Student: The target is a nuclear transport factor 2 family protein: MDPTDTVEGRTDFIERGVETTKTRDVEAYGKLIADDLQYEDVASGTVLEGKEAFLDYYRGWLRTFPDFEMTTFASAITSEMAAVPWVITATFGDPLPGLSPEVPRGSRVTLKGISTVEFAKGDLISAIKEYYVVAEVAPPAS

The starting antibody Fv, numbered sequentially along each chain, is: VH: EVQLVESGGGLIQPGGSLRLSCAASGLDLSLYNMHWVRQAPGKGLEWVSVLIVYGKNKYADSVKGRFTISRNNSKNTLYLQMNSLRAEDTAIYYCARNFLFSLGSWGQGTLVTVSS VL: DIQMTQSPSSVSASVGDRVTITCRASQGFIGNFAWYQQKPGKAPQLLIYAASTLYSGVPPRFSGSGSGTDFTLTITSLQPEDFASYYCQQHQGGGVLTFGGGTKVEIK

Folding the sequences together gives this model.
């Protein structure tokens, strides 16, 4: 059995993936996902098929939330999938198609959610689903 | 200022077709999920359809298969094609823009009356 | 399918009264909940989004609360311009919305 396909290997992979997300390095993130990645934002209804469609969307997301901070919590992990609870705080920057809140630029937001991932063979993600709400919106001082 | 202006409503016989338009100004429709919501005379609000920027459009069960939501980005205009119209489709139809899973900007509405 | 039960269907009230309107969802889907005001002959207007956040320009006598399946809109001191119909709305996921049946607030 490939060591990366065990629960221990998957746990290490998820921890590295979370840290990679925090670096905002799109090329590094691209090495974690399969060419045929399936992505769904379950809240907004956004569905993206394939790595390049997802990475283009992710570049937009980084412009929308240039300063995001993510905290993760205890995850559920099996050899086939993981569920990773999180909280994101950020300041609104550029609009993102499909998720373009019309809050003033500079507004602080808190998102709370859980991401599920399905593993491909090795250290690759084959599917991502994101479930979340907007927990708080604080506009800038006028 | 964001403005949404619906047009294309009118009187039509059952089984007929109409196409509603929603012209947008002050926003780029290609950036937003857009909705149609209707209100029968003297009744409450009923969600009809959403156009999803990246993904499949969605429809209320009551209109699925008969109505089609679409847009023309070069005209900055949202459409609702309504086929096989029924008396229960009589309503004011509003277009509205998604705002954090709510509806932040609404048009004035256009009346569709389905009657023989 | 999610059904929204909004109550009361109408209320008669005087200027200065406290008015409370409730919505209950048949199933819990967390978070993205809104309230709208509609005056006769006009389109609805957003009052509250994300359950408790006031939309821009909404006076502070309006407040929203609740979580899970139970949500409340409160008007703490009713004003003449508040006589209108009110609707709750839940986001079911995937862009699908569901509205409550509405509450008409009338002058006593």
């Amino acid at each position: 059995m490939d060591p990366t396909d065990t629960v221990e290997g998957r746990t290490d992979f998820i921890e590295r993936g979370v840290e990679t997300t925090k670096t905002r390095d799109v090329e590094a993130y691209g090495k974690l996902i399969a060419d045929d990645l399936q992505y769904e934002d379950v809240a907004s209804g956004t569905v993206l098929e394939g790595k390049e469609a997802f990475l283009d969307y992710y570049r937009g997301w980084l412009r929308t939330f240039p300063d995001f901070e993510m905290t993760t919590f205890a995850s559920a992990i099996t050899s086939e999938m993981a569920a990773v609870p999180w909280v994101i705080t950020a300041t609104f920057g550029d609009p993102l198609p499909g998720l373009s809140p019309e809050v003033p630029r500079g507004s602080r937001v808190t998102l709370k959610g859980i991401s599920t991932v399905e593993f491909a063979k090795g250290d690759l993600i084959s599917a991502i689903k994101e479930y979340y709400v907007v927990a708080e919106v604080a506009p800038p001082a006028s | 200022e964001v403005q949404l202006v619906e047009s294309g409503g009118g009187l039509i016989q059952p089984g007929g077709s109409l196409r509603l338009s929603c012209a947008a100004s002050g926003l780029d429709l290609s950036l937003y999920n857009m909705h149609w919501v209707r209100q029968a005379p003297g009744k409450g609000l009923e969600w009809v359809s959403v156009l999803i920027v990246y993904g499949k459009n969605k429809y209320a069960d009551s209109v699925k298969g008969r109505f089609t939501i679409s847009r023309n980005n070069s005209k900055n205009t949202l459409y609702l094609q309504m086929n096989s119209l029924r008396a229960e489709d009589t309503a004011i139809y509003y277009c509205a823009r998604n705002f954090l899973f709510s509806l932040g900007s609404w048009g004035q509405g256009t009346l569709v009356t389905v009657s023989s | 399918d999610i059904q929204m039960t909004q109550s009361p269907s109408s209320v008669s009230a005087s200027v200065g009264d406290r008015v409370t309107i409730t919505c209950r969802a048949s199933q819990g889907f967390i978070g993205n909940f809104a309230w709208y005001q509609q005056k006769p002959g006009k389109a609805p207007q957003l009052l509250i989004y994300a359950a408790s956040t006031l939309y821009s320009g909404v006076p502070p006598r309006f407040s929203g609360s609740g979580s899970g399946t139970d949500f409340t809109l409160t008007i703490t001191s009713l004003q003449p311009e508040d006589f209108a119909s009110y609707y709750c709305q839940q986001h079911q996921g995937g862009g699908v919305l569901t509205f409550g049946g509405g509450t008409k607030v009338e002058i006593k």

Tutor: All structures and binding changes here are computed predictions, not measurements.

Student: Heavy-chain Y32 hydrogen-bonds to target E102. Would swapping the starting design for the Y32F variant improve our hit?

Tutor: No, it's predicted to be a lateral change, so Y32 stays. Phenylalanine loses that bond and only grazes target S100, suggesting the hydroxyl is dispensable.

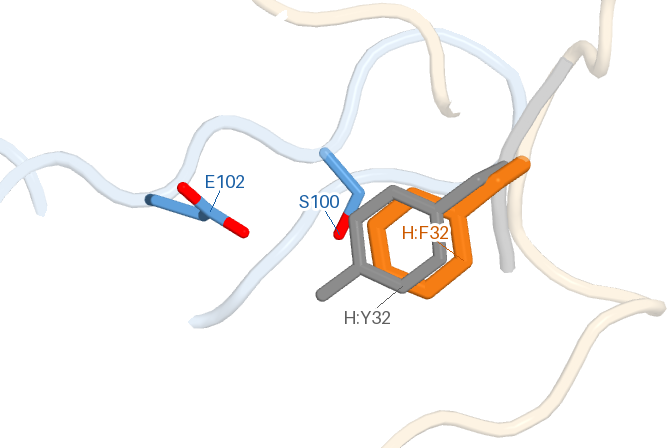
Heavy-chain Y32F, old side chain gray and new orange, with target S100 and E102 in blue. The close-ups each come from a single predicted structure, whose polar contacts are dashed; the text counts only contacts that most of the models share.

Student: Light-chain G31 grazes target V133, and light-chain G94 makes backbone hydrogen bonds with target V42 and A43. Would a variant with G31N and G94R bind less well?

Tutor: No, it's predicted to bind better, and both mutations carry forward. N31 still only brushes V133. R94 keeps the backbone bonds, lies against target V42 and G45, and forms a salt bridge with target E40, though near the target's like-charged K129. Arginine looks responsible, but this pair alone cannot establish that.

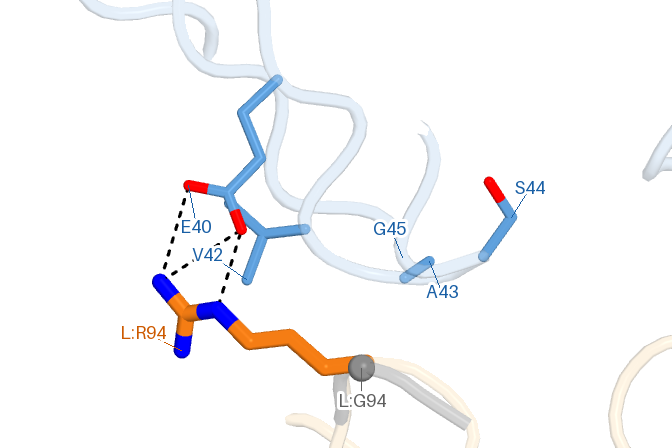
Light-chain G94R with target E40, V42, A43 and G45.

Student: Heavy-chain F101 sits against target A43, S44, Y132 and V134. Should F101W go into the affinity-maturation round?

Tutor: No; it seems to undermine predicted binding severely. Tryptophan trades target V134 for L99, and its larger ring probably fits this space poorly.

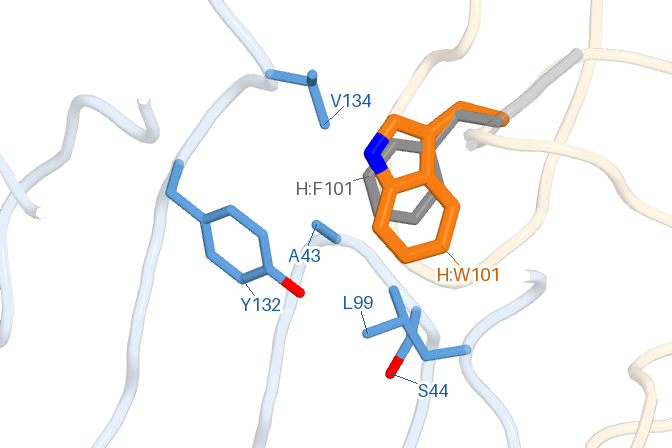
Heavy-chain F101W with target A43, S44, L99, Y132 and V134.

Student: Heavy-chain N33 hydrogen-bonds to the backbone of target S44. Does N33I enhance binding?

Tutor: No, it sharply reduces predicted binding. Isoleucine touches target G98, but its side chain cannot hydrogen-bond, and contacts elsewhere with target A43, V133 and V134 disappear. Asparagine may help position the surrounding loops.

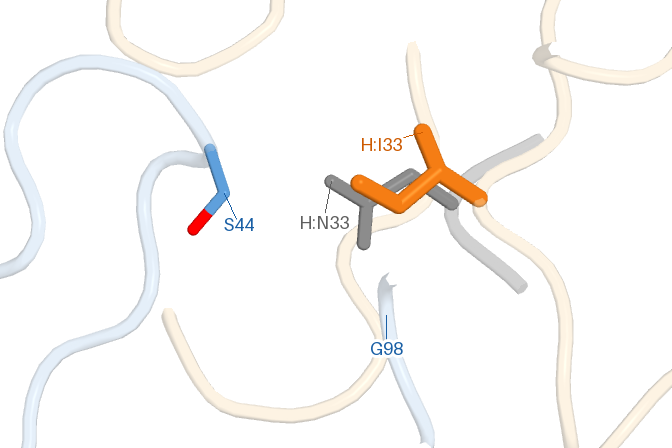
Heavy-chain N33I with target S44 and G98.

Student: Light-chain H91 rests on target A43 and hydrogen-bonds to its backbone. Would switching to H91V improve our hit?

Tutor: No, the prediction is a setback. Valine hardly reaches A43, and losing both the bond and the close fit is the likely cost.

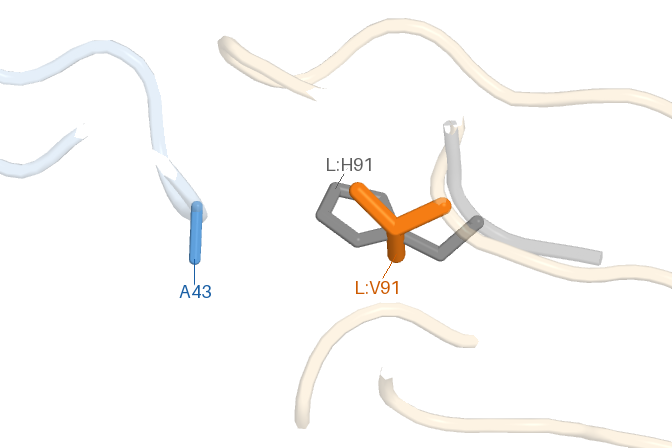
Light-chain H91V with target A43.

Student: Heavy-chain L100 contacts target V103 and V134, while heavy-chain G104 skims target E102. Would L100Y with G104D bind less well than the best design so far?

Tutor: Yes, less well, as modelled. Tyrosine keeps both contacts and adds target V137, while aspartate finds no steady partner. The ring may crowd the site, or the acid may repel E102; their effects cannot be separated here.

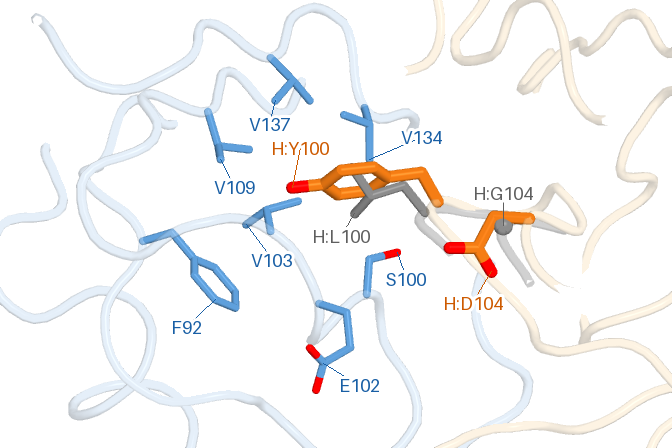
Heavy-chain L100Y and G104D with target E102, V103, V134 and V137.

Student: Light-chain G95 makes a backbone hydrogen bond with target A43. Should G95P go into affinity maturation?

Tutor: It's optional; predicted binding seems unaffected, so G95 stays. Proline, lacking a backbone NH, loses that bond, and light-chain R94 loses its salt bridge and its bond to target V42. Proline's new packing against target S44 and G45 may compensate.

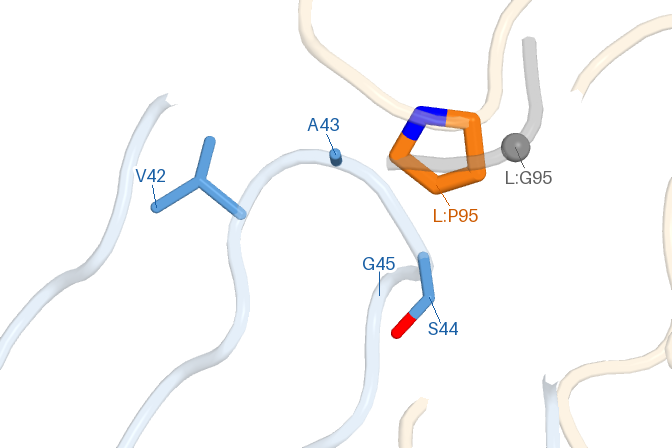
Light-chain G95P with target V42, A43, S44 and G45.

Student: Heavy-chain G55 lightly touches target G45 and V47, and heavy-chain N98 grazes target S100. Does G55E with N98L enhance binding?

Tutor: No, it greatly reduces predicted binding. The variant cannot be placed reliably on the target, so no contacts explain the drop or single out either mutation.

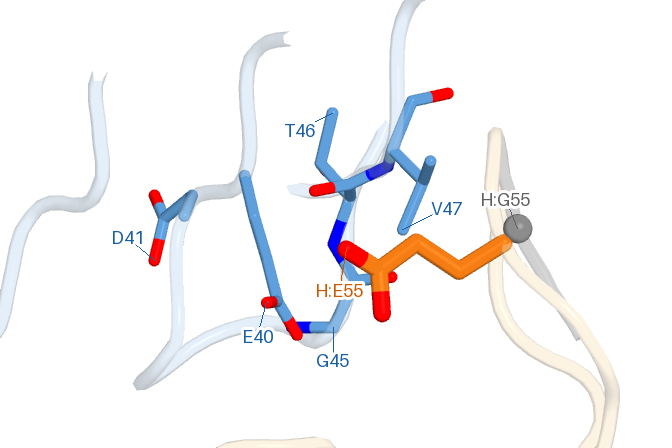
Heavy-chain G55E, laid onto the earlier design's pose, with target G45, T46 and V47.

Student: Heavy-chain I52 lies against target G45. Would moving to I52Y improve our hit?

Tutor: No, a large setback is predicted, and the binding arrangement becomes uncertain. Tyrosine may be too bulky so near the target's backbone, but that is a guess.

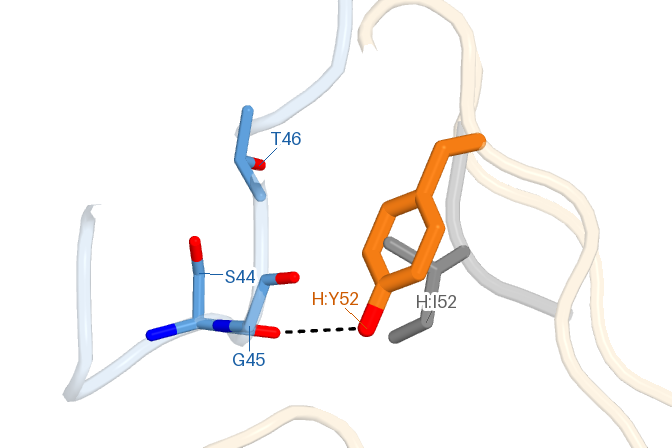
Heavy-chain I52Y with target S44, G45 and T46.

Student: Heavy-chain Y54 contacts target T46, L48, Y57 and P97, with a backbone hydrogen bond to V47. Would Y54I bind less well than the best design so far?

Tutor: No, it's expected to bind better, and it carries forward. Isoleucine keeps just the T46 contact and the V47 bond, so the contacts don't explain the gain. Perhaps its beta-branched shape favors the extended backbone that pairs with this target strand.

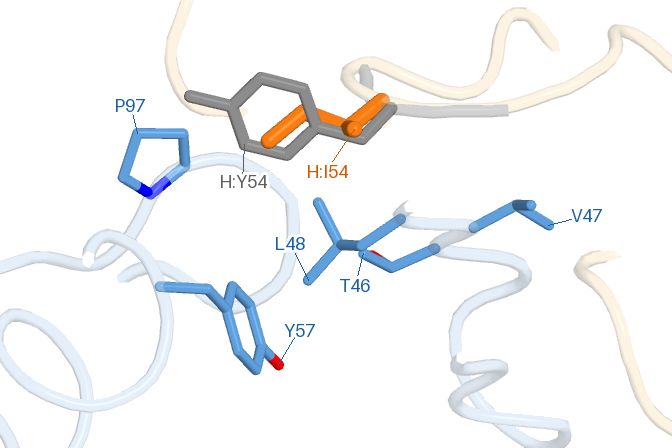
Heavy-chain Y54I with target T46, V47, L48, Y57 and P97.

Student: Light-chain R94 pairs with target E40, touches V42 and G45, and bonds to the V42 and A43 backbone. Should the reversion R94G go into affinity maturation?

Tutor: No; it seems to undermine predicted binding, so R94 stays. Glycine retains only the backbone bonds. This isolates the arginine and suggests that its side chain contributes.

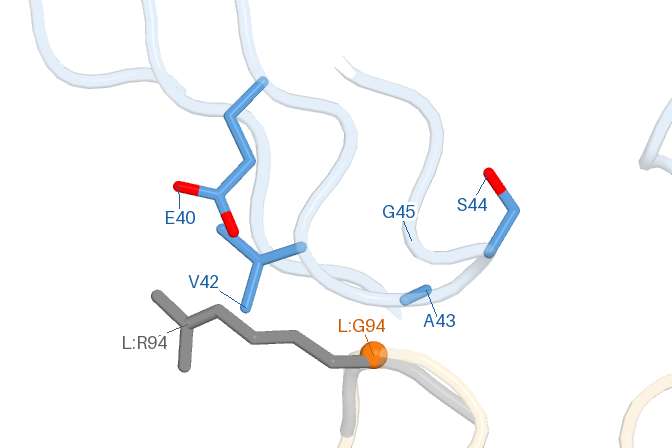
Light-chain R94G with target E40, V42, A43 and G45.

Student: Light-chain N31 now brushes target A43, Y132 and V133. Does the reversion N31G enhance binding?

Tutor: Yes, it enhances predicted binding, giving the best design so far. Glycine only grazes V133, but neighboring light-chain N32 gains packing against target V134, perhaps because the loop settles more freely. The earlier paired gain therefore probably comes from G94R.

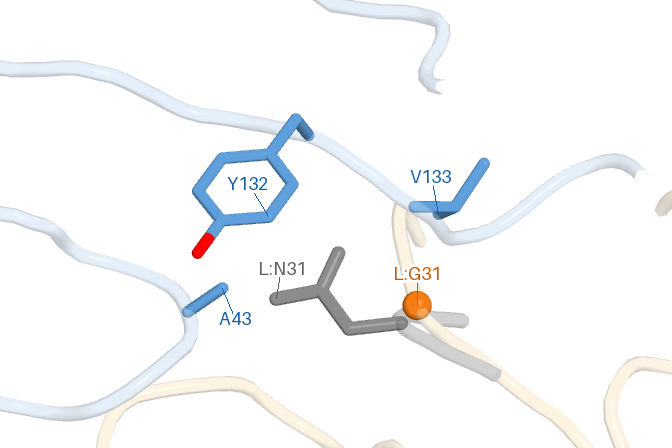
Light-chain N31G with target A43, Y132 and V133.

Student: Heavy-chain L31 rests on target P97 and makes a backbone bond with G98; light-chain A50 skims target V134. Would adopting L31Y with A50H improve our hit?

Tutor: No, it's a predicted setback. Tyrosine adds target P95 and L96, and histidine touches and hydrogen-bonds to target V134 and A135. However, heavy-chain F101 loses V134, and light-chain N32 loses its V133 contact and V134 bond. The new contacts may displace better ones, though neither mutation is tested alone.

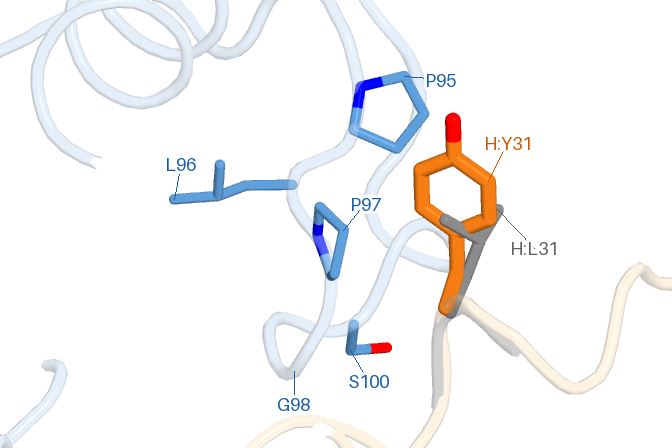
Heavy-chain L31Y with target P95, L96, P97 and G98.

Student: Light-chain R94 still engages target E40, V42, A43 and G45. Would R94K bind less well than the best design so far?

Tutor: Yes, less well, by prediction. Lysine keeps the salt bridge, backbone bonds and V42 contact but loses G45. Charge alone seems insufficient; arginine's broad, flat tip may pack better.

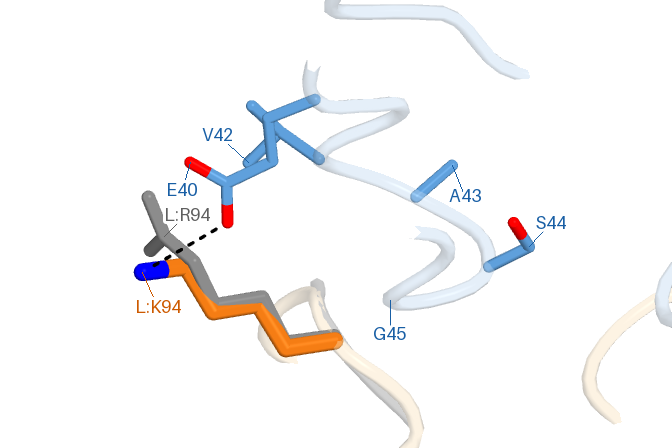
Light-chain R94K with target E40, V42, A43 and G45.

Student: Which design is best overall?

Tutor: The one carrying heavy-chain Y54I and light-chain G94R, predicted to bind far better than the start, with a confidently modelled interface: VH: EVQLVESGGGLIQPGGSLRLSCAASGLDLSLYNMHWVRQAPGKGLEWVSVLIVIGKNKYADSVKGRFTISRNNSKNTLYLQMNSLRAEDTAIYYCARNFLFSLGSWGQGTLVTVSS VL: DIQMTQSPSSVSASVGDRVTITCRASQGFIGNFAWYQQKPGKAPQLLIYAASTLYSGVPPRFSGSGSGTDFTLTITSLQPEDFASYYCQQHQGRGVLTFGGGTKVEIK

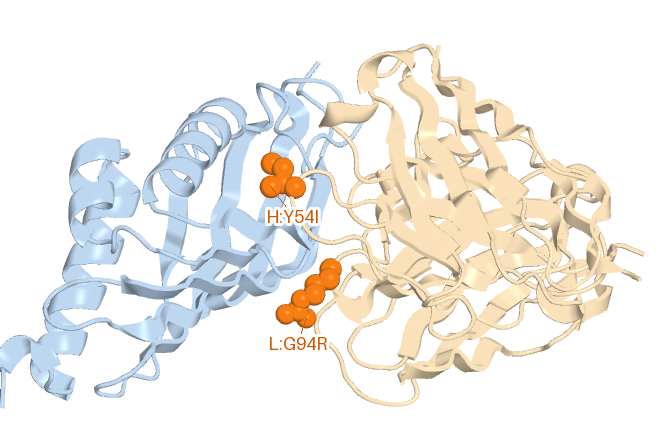
The final complex, target pale blue and binder pale orange, with side chains that differ from the start as orange spheres.

Student: What does this target want from a binder?

Tutor: The predictions favor hydrogen bonds to the target's backbone at V42 to S44 and at V47. Polar heavy-chain N33 and light-chain H91 supply some through their side chains. Light-chain 94 and heavy-chain 54 use their backbones, with arginine preferred at the former, beside target E40, and isoleucine over tyrosine at the latter.

Around these, they favor keeping heavy-chain I52 against target G45, heavy-chain F101 against target Y132 and V134, and glycine at light-chain 31. Heavy-chain R97 and F99 also engage target E102, though neither is varied. Heavy-chain Y32F and light-chain G95P are tolerated.

The predictions argue against replacing the polar anchors with hydrophobic residues, enlarging heavy-chain 52 or 101, treating lysine as equivalent to arginine, or assuming that extra contacts mean tighter binding.